Designing a small helical binder for an Ltp family lipoprotein

The surface this binder covers is a mostly helical stretch of an Ltp family lipoprotein, where exposed aromatic rings lie among acidic side chains and glutamines. All structures and outcomes here come from computational prediction, and real binding may differ.

Target sequence: MTVSQQNALRKAESYLDYQAFSRSGLIEQLEFEGFPTADASWAVDQLTVDWNEQAGKKADSYLEFQAFSRSGLIEQLEFEGFSTAEATWGVDNTPVDWNEQAAKKADSYLEFQSFSRSGLVDQLLFEGFTPEQAEYGASAVGL

Starting binder, 64 residues: MSIAEQLAQHRKNMEEVEELFEKVDAKAKKEKSFPLRQEAAALKWILYRMDKMEARLEEKLAAQ

Here is the predicted structure of the unmutated complex.
């Protein structure tokens, strides 16, 4: 194990103590620090990490900050570099009431502007909620 | 506001976010800053979502 490999491994571990990452996202973070790709990839692959669990932790972090539809949260995780399988597993293994998420998202929209019922339903459909969830969200906020 | 006016405003907003992304991203790289890199990533996600909203507005305009 070279000094560069040891340092890349220690840095990768410290990032995971700080927050959840996808495999590719952690490699890219090490490359951003200046580690060669070979050392970054090697270091991340030495970790005993369940990347599905990382996706679940990341999903939990996003849900603490704002409301999401199921498909929107999966898409957010894919943007973070998780595979579709990892993102789907992570979201589906996070206990979420998607009707409640639609209601919370509807509430957030009404804080910024006025909507008709049909306008709000349209916006929730854009966010990736199902038609039933979008109607639920609009009703929950009194529309 | 008409759909055409909404689309024009949305495009102007996208230009402003893209300029901010470019500044933050360049600074993150120059300073090797993890926090600025996270801010740039958040802006890139916002631009991705704004691109989808632009496409939706274009569809609505074409349907008039």
């Amino acid at each position: 194990m070279t000094v560069s490999q040891q340092n890349a491994l220690r840095k990768a571990e410290s990032y995971l103590d700080y927050q959840a990452f996808s495999r590719s996202g952690l490699i890219e973070q090490l490359e951003f620090e200046g580690f060669p790709t070979a050392d970054a990839s090697w270091a991340v692959d030495q970790l005993t990490v369940d990347w599905n669990e990382q996706a679940g932790k990341k999903a939990d972090s996003y849900l603490e900050f704002q409301a999401f539809s199921r498909s929107g949260l999966i898409e957010q995780l894919e943007f973070e570099g998780f595979s579709t399988a990892e993102a789907t597993w992570g979201v589906d293994n996070t206990p979420v009431d998607w009707n409640e998420q639609a209601a919370k998202k509807a509430d957030s929209y009404l804080e910024f502007q006025s909507f008709s019922r049909s306008g709000l339903v349209d916006q929730l459909l854009f966010e990736g909620f199902t038609p039933e969830q979008a109607e639920y969200g609009a009703s929950a906020v009194g529309l | 506001m008409s759909i055409a006016e909404q689309l024009a405003q949305h495009r102007k907003n996208m230009e402003e976010v893209e300029e901010l992304f470019e500044k933050v991203d360049a600074k993150a790289k120059k300073e090797k800053s993890f926090p600025l890199r996270q801010e740039a990533a958040a802006l890139k996600w916002i631009l991705y979502r704004m691109d989808k909203m632009e496409a939706r507005l274009e569809e609505k305009l074409a349907a008039q």

The binder meets the target through its second helix. Each candidate is made from, and compared with, the best design so far, called the parent.

The first candidate carries R56W. Binder R56 lies against target D122 and F126, forming a salt bridge with D122 and a hydrogen bond to its backbone. The candidate scores above the starting design and becomes the parent. W56 gives up the polar bonds and rests against target D122, Q123 and F126, suggesting that a broad ring covering this patch is worth more than an exposed charge pair.

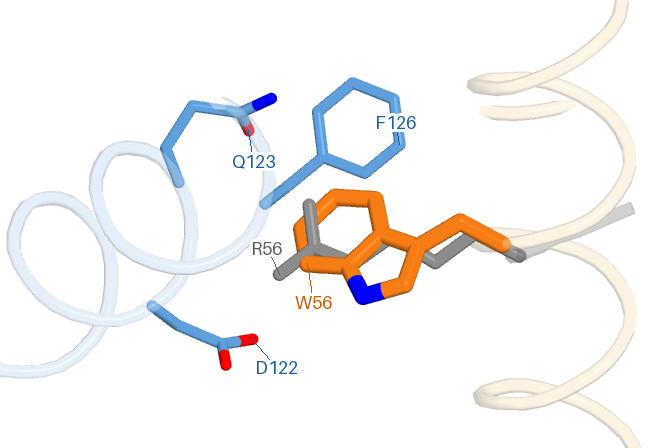
R56W with target D122, Q123 and F126, showing the old side chain in gray, the new one in orange and the target in blue. Throughout, dashed lines are the polar contacts of just the one model drawn; a bond that most other predictions lack is treated as absent in the text.

Next come S33L, R37F and M53I. Binder S33, in a loop, grazes target F32, R37 hydrogen-bonds to Q29 and leans on Q29 and F32, and M53 touches F126. This candidate is far inferior by the score. The prediction cannot place it reliably on the target, so there are no new contacts to interpret.

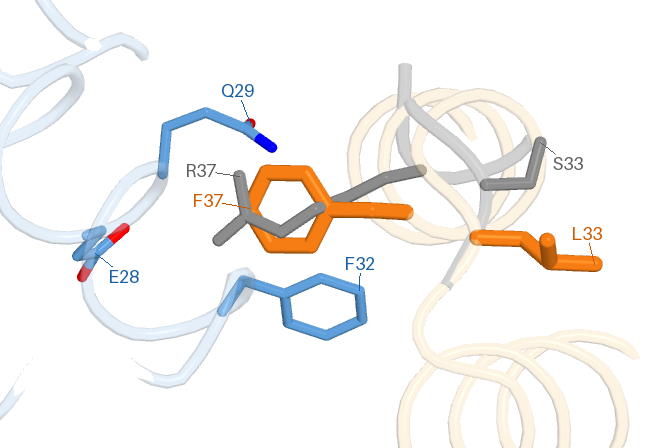
R37F and S33L with target E28, Q29 and F32.

H10N and A41L change a first-helix residue with no lasting target contact and an alanine that just reaches target F79. The pair is predicted to stabilize the complex and is carried forward. L41 still only brushes F79, N10 stays clear, and binder Q38 loses its hydrogen bond to target Q19. The contacts do not explain the gain.

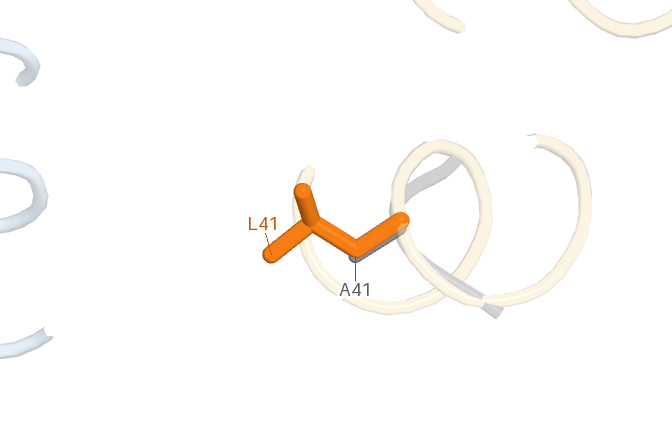
A41L, with no target residue close enough to draw.

The next candidate combines R37H, W45Y and R49Q. Besides R37's hold on target Q29 and F32, this involves binder W45, which lies across E75, Q76 and F79 and hydrogen-bonds to Q76, and R49, which touches F126 and forms salt bridges with E75 and E127. It is expected to be a much weaker binder. H37 bonds to target E28 in place of Q29, Y45 no longer covers E75, and Q49 keeps only a hydrogen bond to E75. Binder F34 also loses target F21. The shorter or smaller side chains may leave too much surface uncovered.

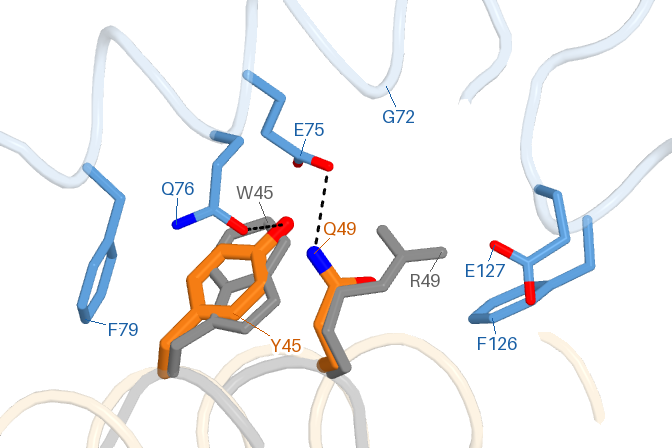
W45Y and R49Q with target E75, Q76, F79, F126 and E127.

Q64E alters the binder's last residue, which has no regular contact with the target. The candidate scores level with the parent, which stays. E64 makes no contact either.

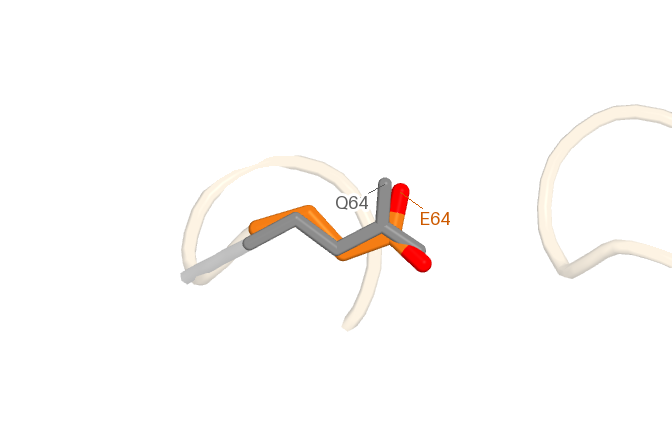
Q64E, with no target residue within drawing range.

K29F, R37E and Y48H follow. Binder K29 skims target F32, R37 holds Q29 and F32, and Y48 sits against E75 and F79 with a hydrogen bond to E75. The set is predicted to destabilize the complex greatly. F29 still only skims F32. E37 and H48 keep the hydrogen bonds but no longer nestle against Q29 and E75, respectively. Lost packing may matter, as may placing a negative charge near target E28.

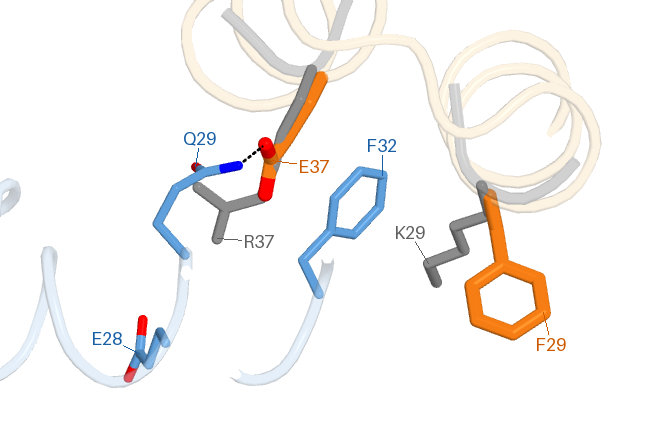
R37E and K29F with target E28, Q29 and F32.

In the candidate with M14K, E19K and M53Y, only binder M53 starts with a steady partner, target F126. It is superior by the score and becomes the parent. Y53 keeps F126 and also lies against Q123, hydrogen-bonding to it. A ring with a polar tip plausibly suits these neighbors, although the lysines, while making no contact, could help by adding positive charge opposite an acidic target.

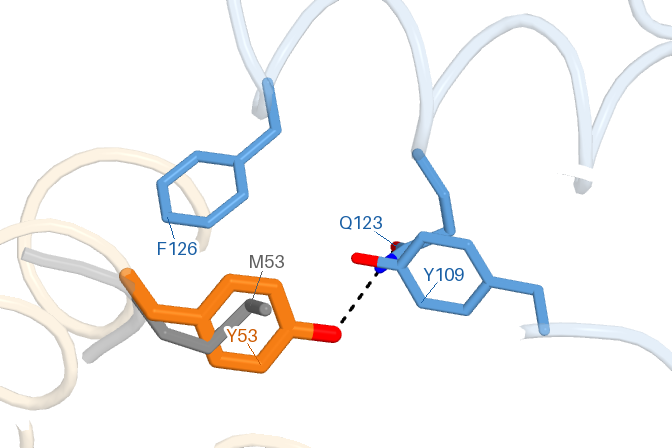
M53Y with target Y109, Q123 and F126.

S2T and I3T change binder residues that do not engage the target. The score is essentially unchanged, and the parent is retained. Neither threonine finds a partner.

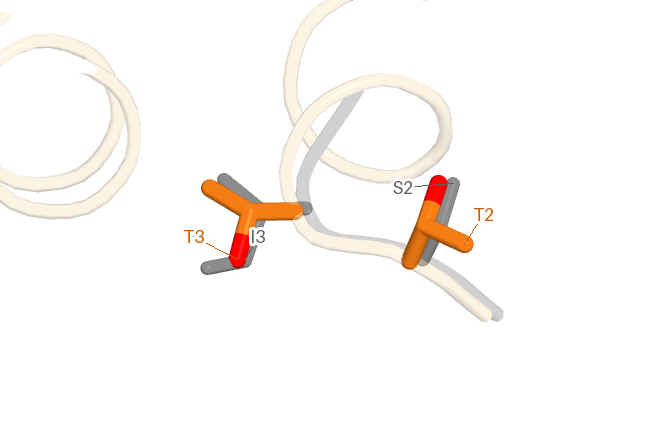
S2T and I3T, with no target residue near enough to show.

R37H and W45Y now appear with Y53E. In the parent, R37 meets target Q29 and F32, W45 covers E75, Q76 and F79, and Y53 meets Q123 and F126. The candidate scores below the parent. H37 again trades Q29 for E28, Y45 bonds to E75 but no longer covers it, and E53 retains only F126. New contacts elsewhere, including binder Q38 with target Q29, apparently do not compensate.

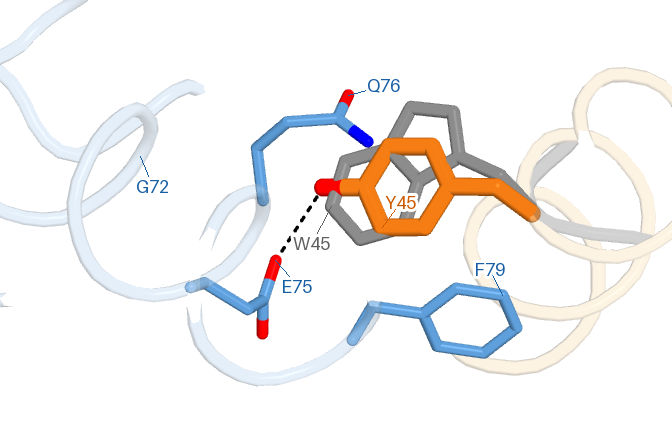
W45Y with target G72, E75, Q76 and F79.

R49V, alone, replaces the arginine that touches target F126 and pairs with E75 and E127. It is expected to bind about as well as the parent and is not adopted. V49 keeps only F126. The salt bridges thus seem dispensable, perhaps because water competes for exposed charges and binder K52 also pairs with E75.

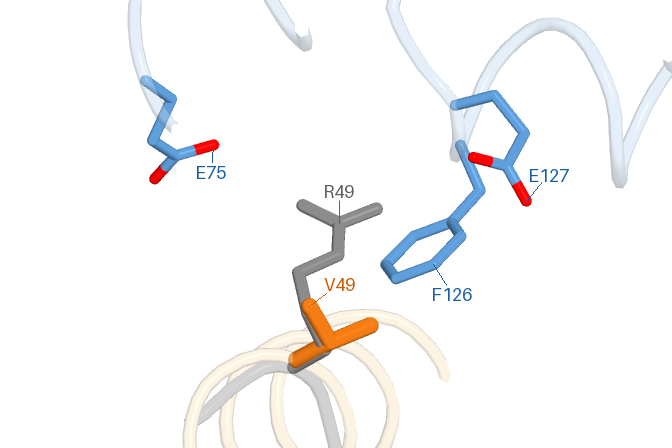
R49V with target E75, F126 and E127.

Another candidate brings together K44F, R49F and Y53H. Binder K44 rests on target F79, R49 reaches E75, F126 and E127, and Y53 contacts Q123 and F126. The result is inferior by the score. F44 keeps F79, F49 lies against F126 and E127 without salt bridges, and H53 bonds to Q123 but no longer packs against it. Since valine is tolerated at 49, the lost salt bridges alone are an unlikely cause. Ring bulk, reduced positive charge or the smaller H53 could each contribute.

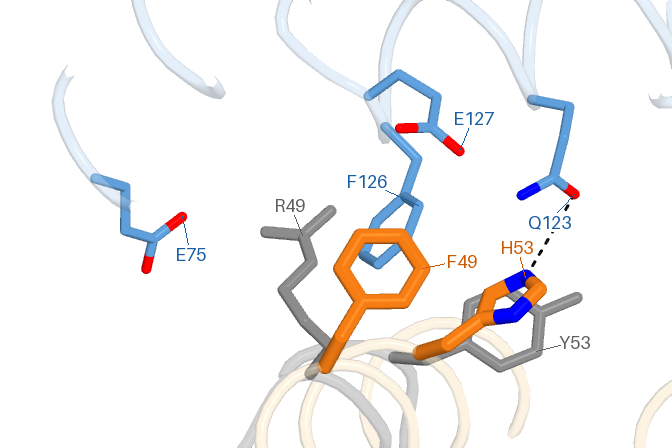
R49F and Y53H with target E75, Q123, F126 and E127.

Q9S and Q64E both alter binder glutamines that lack a target partner. Predicted stability hardly moves, so the parent stands. The new residues remain out of contact.

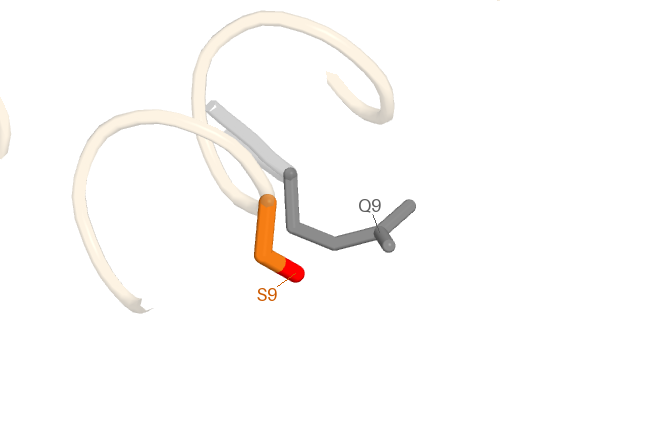
Q9S, with no target residue close enough to appear.

E39K, also paired with Q64E, changes a second-helix residue that makes no consistent contact. This candidate scores about the same as the parent and is set aside. Neither new side chain engages the target.

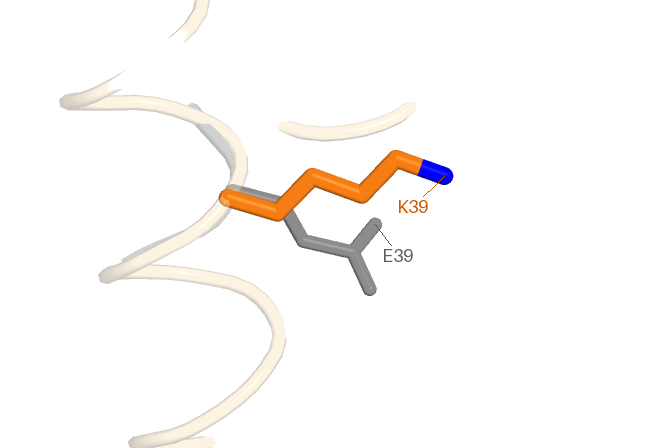
E39K, with no target residue in drawing range.

F34I, Q38S and Y53W span the interface. Binder F34 nestles among target Y15, Y18, F21 and Q29, Q38 brushes Q19 and Q29, and Y53 meets Q123 and F126. The candidate scores far below the parent. I34 leaves the aromatic cluster and touches only F32, S38 loses contact, and W53 keeps its neighbors but not the hydrogen bond to Q123. Vacating the cluster is a likely cause, though it is not tested separately.

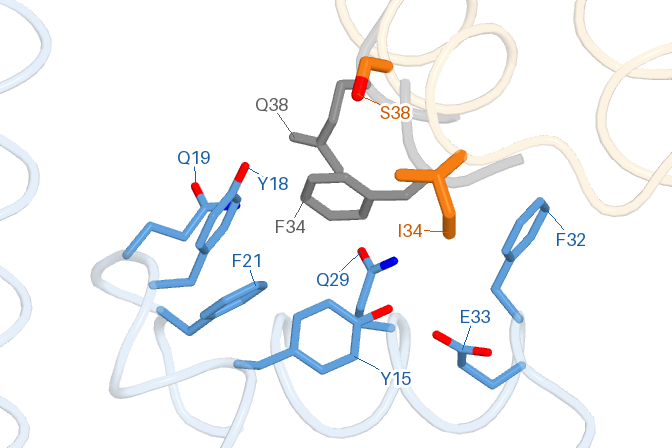
F34I and Q38S with target Y15, Y18, Q19, F21, Q29 and F32.

S2T and R49V combine a position outside the interface with the arginine that reaches target E75, F126 and E127. No real change in binding is predicted, and the parent remains. V49 again touches only F126, supporting the idea that these salt bridges add little.

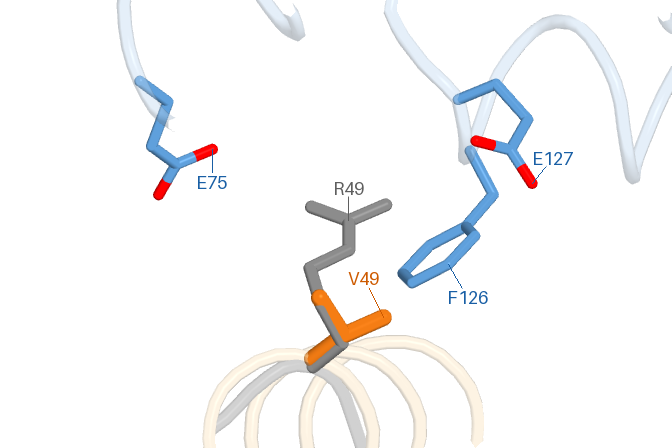
R49V beside target E75, F126 and E127.

I3T by itself changes a first-helix residue with no stable target contact. It roughly ties the parent by the score and is not kept. T3 likewise stays off the interface.

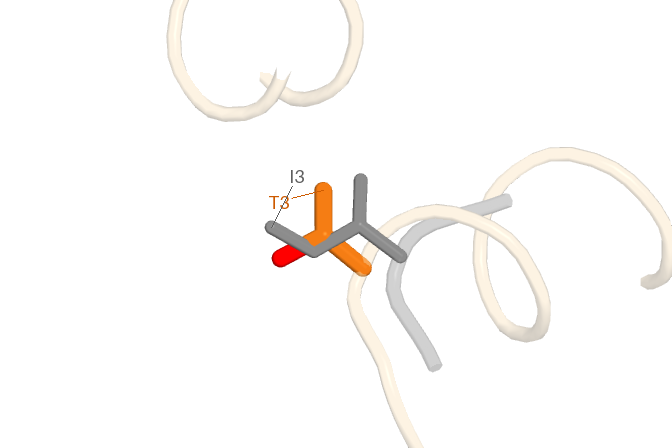
I3T, with no target residue near enough to draw.

The best design carries H10N, M14K, E19K, A41L, M53Y and R56W. It has a confidently predicted interface and is expected to be a much stronger binder than the start.

Final sequence: MSIAEQLAQNRKNKEEVEKLFEKVDAKAKKEKSFPLRQEALALKWILYRMDKYEAWLEEKLAAQ

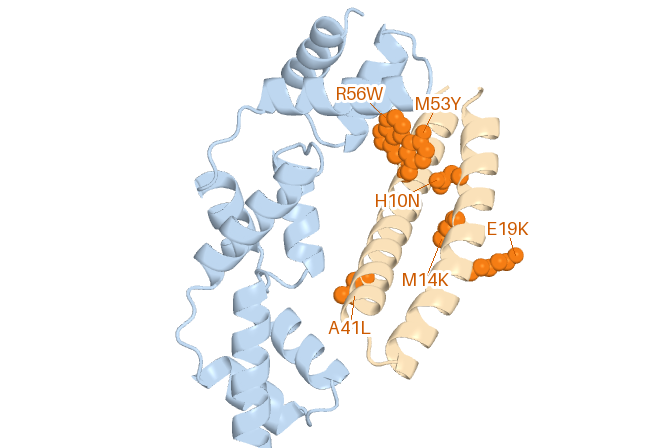
The whole final complex, with the target in pale blue, the binder in pale orange and side chains that differ from the start as orange spheres.

For this target, the predictions favor a helix that covers the exposed rings with large side chains. Binder F34 fills the cluster of target Y15, Y18 and F21, while R37 offers a long, hydrogen-bonding side chain to Q29 and F32. In the middle, W45 and Y48 cover target F79 and bond to Q76 and E75, with K44 alongside. Farther on, Y53 and W56 cover target F126, with the tyrosine bonding to Q123. Binder K52 and K60 complement target E75 and D122, though neither is tested, and position 49 accepts arginine or valine.

The predictions argue against replacing R37, shrinking the aromatics at 34, 45 and 48, or giving up Y53, with the caution that each of these changes comes only in combination with others. The substitutions tried at the binder's ends make little difference. Where position 56 faces target D122 and F126, the predictions favor a broad aromatic ring even at the cost of a salt bridge.